# Redesigning a minibinder against a bacterial TlpA family protein disulfide reductase

Target sequence: MTSLFKRISFLCLFLSSIGFSLQHFQLPWMNAQGEGVISYNSQEYQDAVWVIETYFLGCPYCNDNAPKVNSLQNYFKNDERVQILDVGIDKKDSDYAEWIRRHNPNHPVLKDSARLLAKQLGTSVYPSTYVLDKNLNVVFKSSGDWSSKVETQIKDAVEKALER

Starting minibinder: MARFRDLSDEVKQALKDVLREQQGVSLAPDGDDDADDFLRDNPGPVARELARRLRRAGGEEFSEDVVLDLLA

Folding the sequences together gives this model.
Amino acid sequence: MTSLFKRISFLCLFLSSIGFSLQHFQLPWMNAQGEGVISYNSQEYQDAVWVIETYFLGCPYCNDNAPKVNSLQNYFKNDERVQILDVGIDKKDSDYAEWIRRHNPNHPVLKDSARLLAKQLGTSVYPSTYVLDKNLNVVFKSSGDWSSKVETQIKDAVEKALER
Amino acid sequence: MARFRDLSDEVKQALKDVLREQQGVSLAPDGDDDADDFLRDNPGPVARELARRLRRAGGEEFSEDVVLDLLA
Repeated sequence: MTSLFKRISFLCLFLSSIGFSLQHFQLPWMNAQGEGVISYNSQEYQDAVWVIETYFLGCPYCNDNAPKVNSLQNYFKNDERVQILDVGIDKKDSDYAEWIRRHNPNHPVLKDSARLLAKQLGTSVYPSTYVLDKNLNVVFKSSGDWSSKVETQIKDAVEKALER
Repeated sequence: MARFRDLSDEVKQALKDVLREQQGVSLAPDGDDDADDFLRDNPGPVARELARRLRRAGGEEFSEDVVLDLLA
């Protein structure tokens, strides 16, 4: 009996060294008035593939890229597993309202003012784009405005992650 | 050794301009720690352009290697 318990404990320690993925996140889902009354909770999206665009309002290339993120959402609008998110690090709620006014995003805009998600992703420059599979593994990363090549790479990474 | 926050305002601004113009990216407004993280992970392309700008400003001793050592 004691020998079996020692084996089980030893085996559990070995299994705990499996590789890392991001933790599930919950952030305010901002509206056009700059209110975050509803939360976005990633745990509610089983089998999701996420495309995360980290940004801030004063970021020039973030603003230039926003229409391309809208176009990506249109490309995937018939696949509800694809979750495209703008994740902002601005501290003022009015900055989220202004982002929504400027770009009319067709996808959720989340408030990450404490940089909880941005730090998990390791974001140091903006914009940065991440594709996460259903297990929250980062399967693609880019920084800066999307070239046509990067747009294709994002689509390919999403489609590949959907087949897993 | 050198931290972004310890760089002169002129060097900091030149670095931000290099990031924007060469890499198409911005630092957050309060991103001193983010700058250190990015430079640690991506020194080569940034160091080359920064060295060029520093030499243009009269510091001809600034090679890419010298700038990499400065930013390390």

All structures here were computed rather than measured, so every effect on binding should be read as a prediction.

## Step 1: S26A + F38Q

The S26A + F38Q variant's predicted affinity for the target was maintained. In the binder's loop, A26 kept the serine's packing against target F56 and its backbone hydrogen bond with target Y126, which needs no side-chain hydroxyl. In helix 2, Q38 still lay against target V125 and added a hydrogen bond to target S124. Binder R20 and V25 also picked up contacts with target Y61 and Y126, respectively. None of this brought a net gain, and the starting sequence remained the working design.

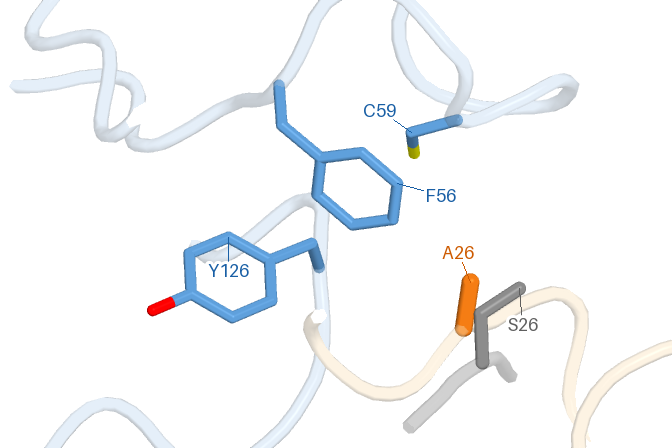
S26A near target F56, C59 and Y126, with the old binder laid onto the new pose, the old side chain in gray, the new one in orange and target residues in blue. Each close-up shows one of several predicted models, with close polar atoms joined by dashes; the text counts only contacts that most of the models share.

## Step 2: L27F + A28E

L27F + A28E on the binder lowered predicted binding relative to the working design. Both original loop residues had only grazed the target, L27 near F56, S124 and V125, and A28 near F56, I89, R115 and Y126. The variant could not be placed reliably. A charged glutamate might have suited those largely nonpolar neighbors poorly, but the effects could not be separated. Neither replacement was kept.

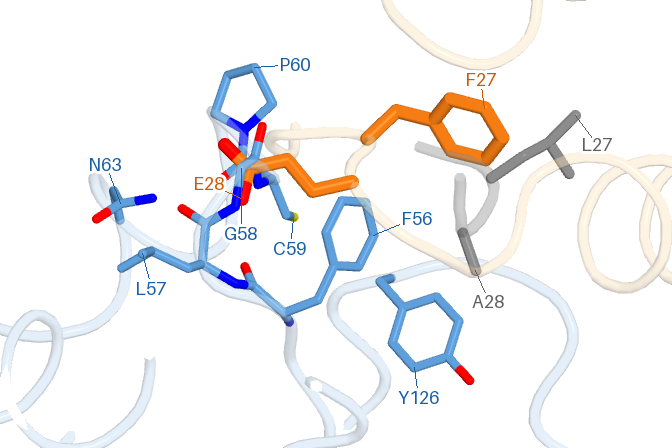
L27F + A28E laid onto the earlier design's pose, near target F56, C59, P60 and Y126.

## Step 3: A28P + R40A

For binding to the target, A28P + R40A was predicted to be beneficial. Where alanine had made glancing contact, P28 nestled against target F56, R115 and Y126. Target R115 gained a hydrogen bond to the backbone of binder P29 and lost its salt bridge with binder D30. Position 40, in helix 2, had no lasting contact before or after. Proline offers a nonpolar ring and stiffens a loop, making it the likelier contributor, although it was not tested alone. Both replacements entered the working design.

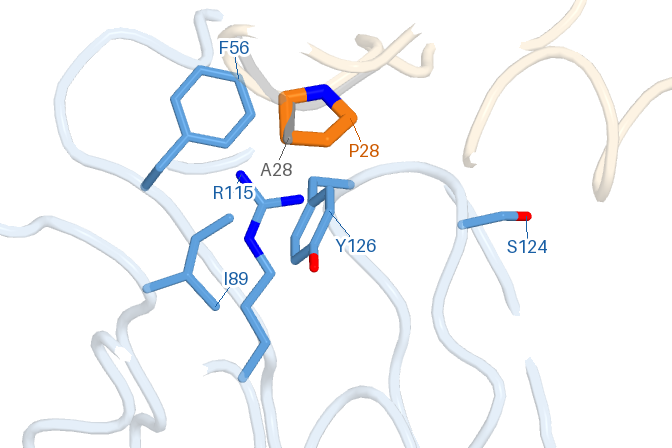
A28P beside target F56, I89, R115 and Y126, with the old binder laid onto the new pose.

## Step 4: V25Y + S26N

The V25Y + S26N variant's predicted affinity decreased sharply. Binder V25 had rested against target V125, Y126 and S143, while S26 held the backbone hydrogen bond with Y126. No trustworthy pose emerged for the variant. Larger side chains may have crowded a stretch where the two backbones must approach closely. The pair was discarded.

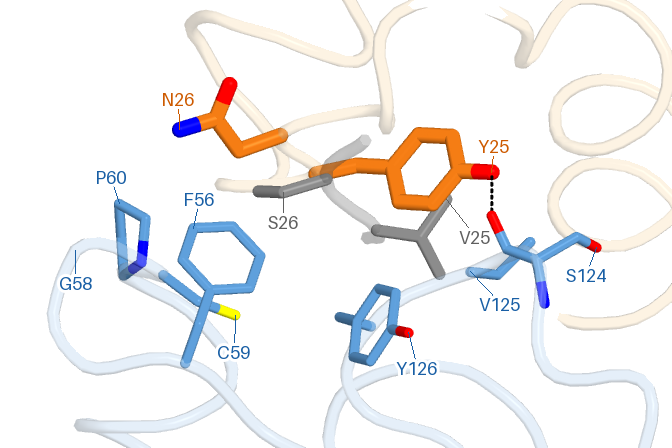
V25Y + S26N near target F56, C59, V125 and Y126.

## Step 5: V25M + D34Q

With V25M + D34Q on the binder, modeled binding fell far below that of the working design. Methionine put a long, flexible chain in place of the compact valine. In helix 2, glutamine removed the charge with which D34 had formed a salt bridge to target R115 while lying against target S124. The complex could not be modeled with confidence, either change could have been responsible, and both were dropped.

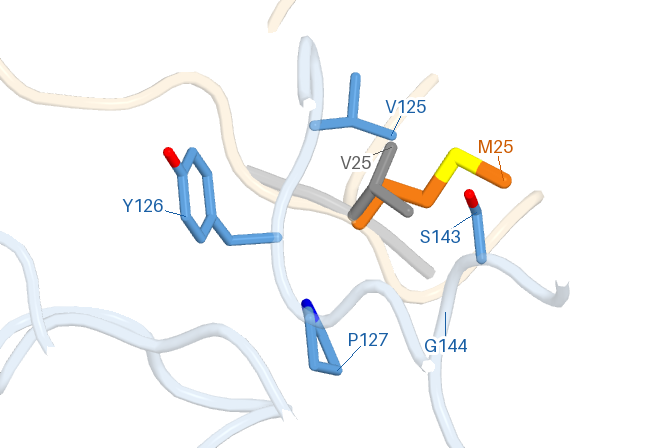
V25M near target V125, Y126, P127 and S143.

## Step 6: D34E

For predicted binding, D34E was beneficial. Glutamate preserved both the salt bridge with target R115 and the packing on target S124, and binder R20 came to rest against target Y61. The extra methylene may have let the same negative charge reach the arginine with less strain. E34 joined the working design.

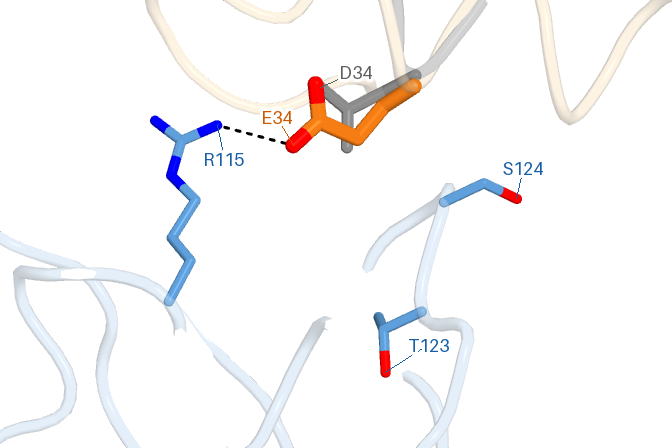
D34E with target R115, T123 and S124.

## Step 7: V25A

The V25A variant's computed affinity decreased. Alanine still touched target V125 but no longer reached S143 on a target strand. New contacts appeared elsewhere: binder L19 met target V125, and binder R20 and G24 made hydrogen bonds involving backbone atoms with target Y61 and D145, respectively. They apparently did not make up for the space that valine's branched side chain had filled. V25 stayed.

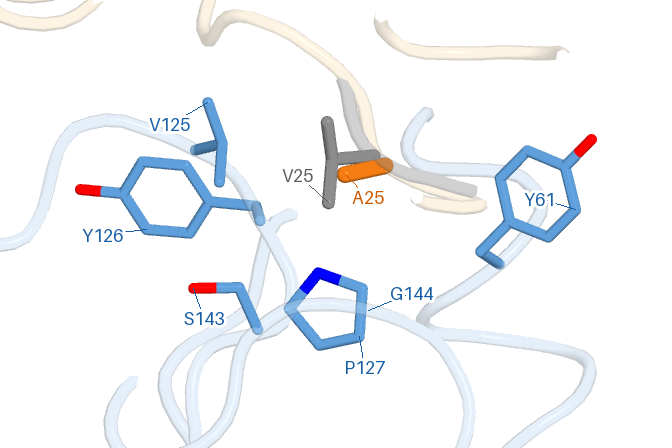
V25A near target V125, Y126, S143 and G144.

## Step 8: P43H

P43H on the binder raised predicted binding above that of the working design. Neither residue at this helix 2 position made a persistent contact with the target, and binder R20 lost its packing on target Y61, so the contacts did not explain the gain. Removing a proline may have eased the helical backbone. H43 was carried forward.

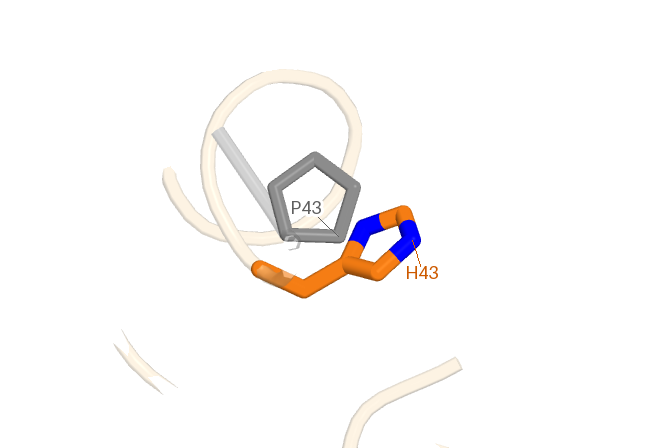
P43H, with no target residue close enough to be drawn.

## Step 9: Q23R + L27F

For binding to the target, Q23R + L27F was predicted to be inconsequential. In helix 1, Q23 had made no steady contact, and R23 merely brushed target G144. F27 settled against target V125, which leucine had only skimmed. That phenylalanine could fit here cast suspicion on A28E in step 2, although the surrounding sequence had since changed. The working design was left as it was.

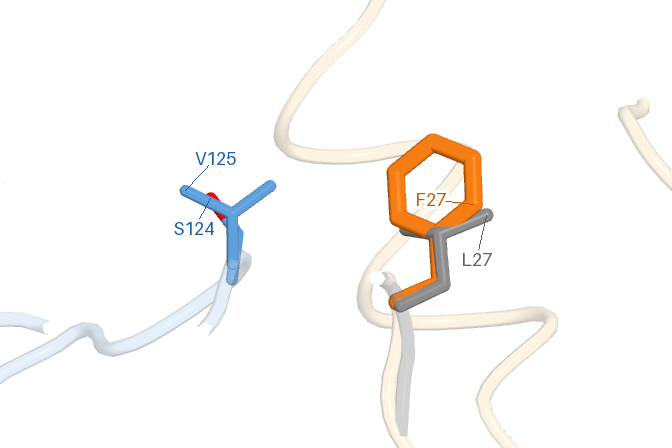
L27F beside target S124 and V125.

## Step 10: P45E + R56E

The P45E + R56E variant's predicted affinity increased. Both binder positions lay in helix 2, and neither engaged the target consistently before or after. The pair removed another helical proline and made the binder more negative, so an effect on folding or long-range electrostatics was possible, but the contacts offered no explanation. Both replacements were adopted.

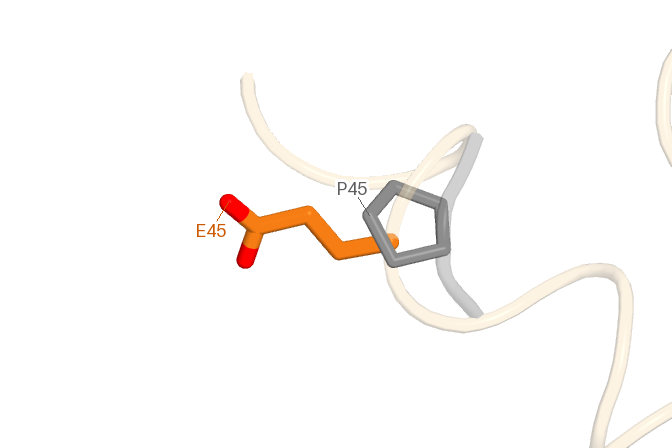
P45E, with no target residue near enough to be shown.

## Step 11: D37A + V66E

D37A + V66E on the binder brought modeled binding down relative to the working design. Position 37, in helix 2, just grazed target S124 as either residue, and position 66, in helix 3, had no stable contact. With the interface offering no clear cause, the loss may have arisen within the binder itself. Neither replacement was retained.

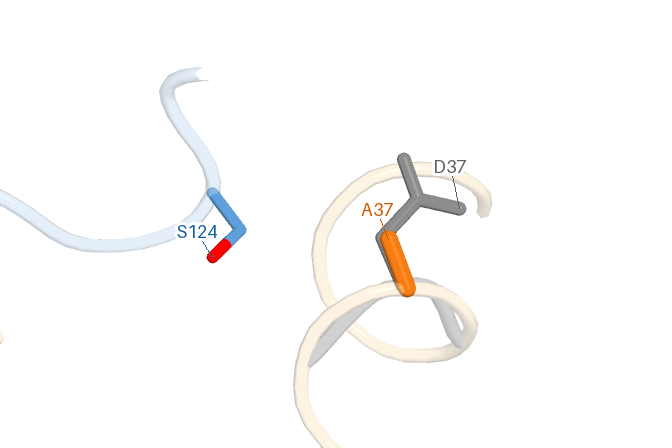
D37A near target S124.

## Step 12: D69A

For predicted binding, D69A was inconsequential. Neither aspartate nor alanine at this helix 3 position maintained contact with the target, so removing the charge cost no direct interaction. The working design kept D69.

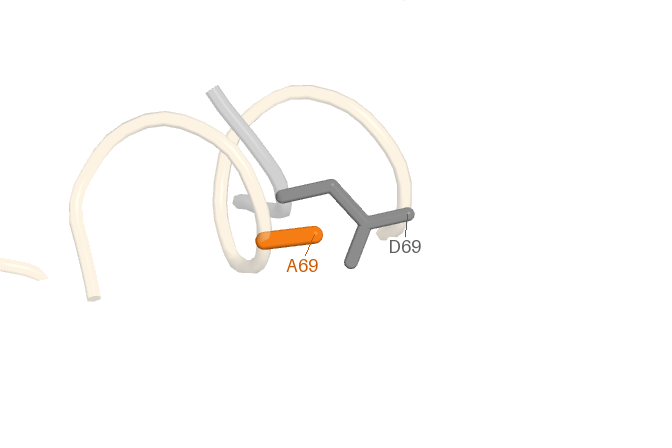
D69A, with no target residue within drawing range.

## Step 13: P28A + E34D

The P28A + E34D variant's predicted affinity decreased greatly. Both positions had returned to their starting residues. A28 only skimmed target F56, R115 and Y126, where proline had packed, and target R115 traded its hydrogen bond to the binder P29 backbone for the old salt bridge with binder D30. D34 still paired with R115, so that salt bridge was evidently not sufficient by itself. The result fitted steps 3 and 6 without apportioning the loss, and P28 and E34 remained.

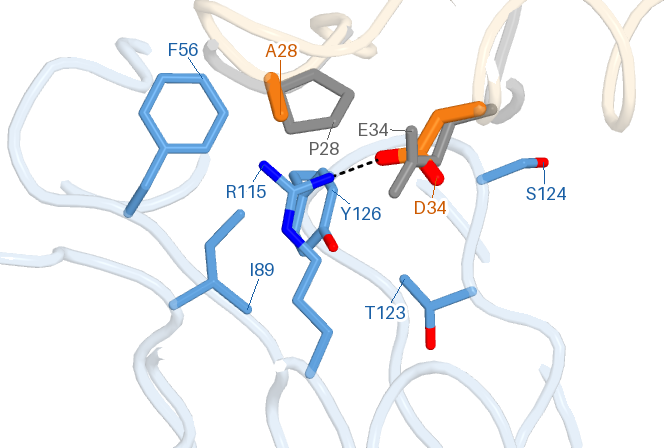
P28A + E34D among target F56, R115, S124 and Y126.

## Step 14: S26F + E34L

With S26F + E34L on the binder, predicted binding dropped far below that of the working design. The pair placed a bulky ring where serine had fitted against target F56 and Y126, and removed the acid that paired with target R115. No dependable pose was obtained, leaving the cause unresolved. Both replacements were set aside.

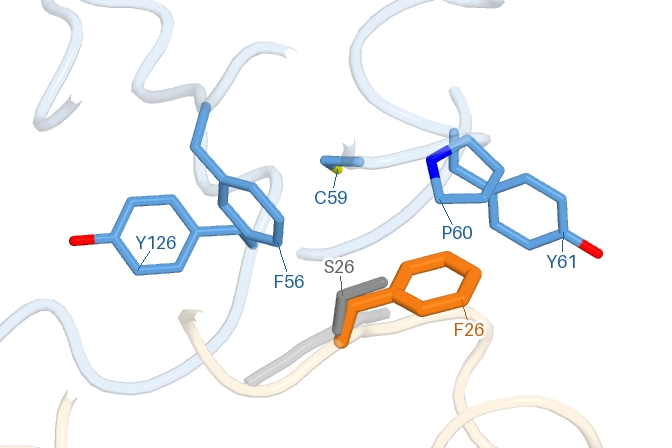
S26F near target F56, C59, P60, Y61 and Y126.

## Step 15: E34L

For binding to the target, E34L alone was predicted to be very harmful. Leucine held neither target R115 nor S124. The binder's loop suffered too, as P28 lost its packing on target F56 and P29 lost its hydrogen bond to R115. Binder D30 paired with R115 and binder F38 reached target S143, without rescuing the result. E34 therefore seemed to help position the arginine for the loop, and it was retained. Its loss could have accounted for step 14, leaving the effect of S26F uncertain.

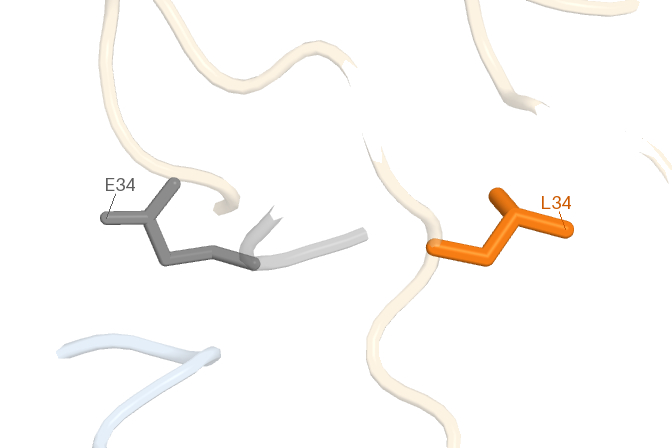
E34L, with the old binder laid onto the new pose and no target residue close enough to be drawn.

## Step 16: E34M

The E34M variant's computed affinity decreased steeply. Unlike leucine, methionine stayed in contact, lying against target R115, A118 and T123. It could not form a salt bridge, however, and binder P28 lost its packing on target F56 and R115. Reach and nonpolar contact apparently could not substitute for negative charge, so E34 stayed.

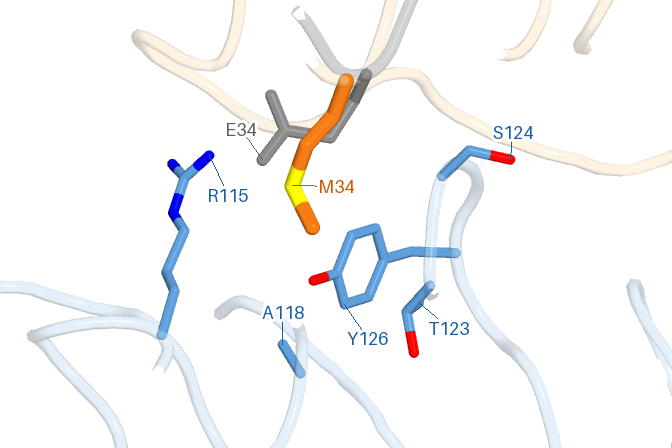
E34M with target R115, A118, T123 and S124.

## Step 17: Q22E

Q22E on the binder left predicted binding level with the working design. This helix 1 position made no sustained target contact as glutamine or glutamate, so the added charge had no evident partner on the target. The replacement was not carried forward.

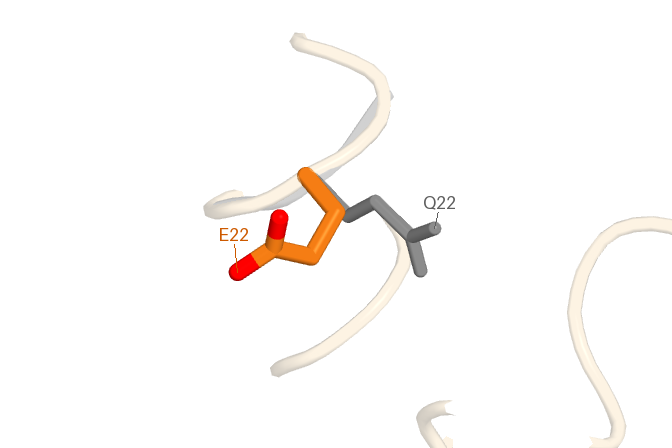
Q22E, with no target residue close enough to appear.

## The final design

The best design was the one reached in step 10, carrying A28P + D34E + R40A + P43H + P45E + R56E. Its interface was modeled with confidence, and its predicted binding was far better than that of the starting design.

Final sequence: MARFRDLSDEVKQALKDVLREQQGVSLPPDGDDEADDFLADNHGEVARELARRLREAGGEEFSEDVVLDLLA

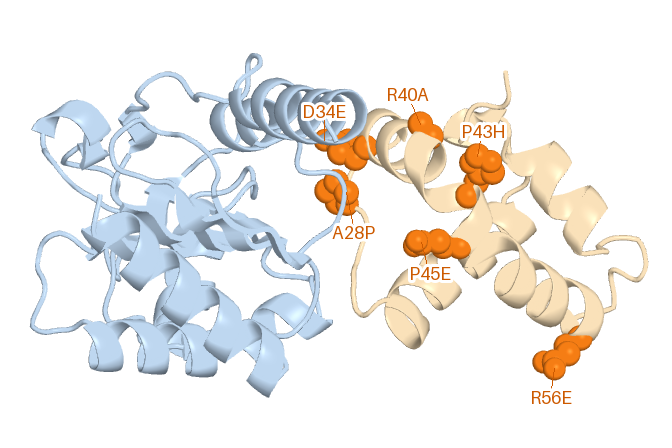
The whole final complex, with the target in pale blue, the binder in pale orange and side chains that differ from the start as orange spheres.

## What this target wants from a binder

The predictions favored a close-fitting binder loop, supported by helix 2, against a site made mostly of target loops. The clearest preference was for an acid at binder position 34 to pair with target R115. Glutamate did better than aspartate, and every variant with a neutral residue there fared far worse.

In the binder's loop, the models favored valine at 25 against target V125 and S143, and a small residue at 26, whose backbone bonded with target Y126. Prolines at 28 and 29 covered target F56, with the P29 backbone also holding R115. In helix 2, binder F38 packed on target V125, although glutamine was tolerated there alongside S26A. Variants that replaced the prolines at 43 and 45 also did better, for reasons the contacts did not reveal.

The predictions argued against neutralizing position 34 or shrinking V25. Larger residues at 25 or 26 and an acid at 28 also looked risky, though they were only tried in pairs. Extra contacts alone were a poor guide: the favored designs kept the loop seated on target F56 and Y126 while glutamate held R115.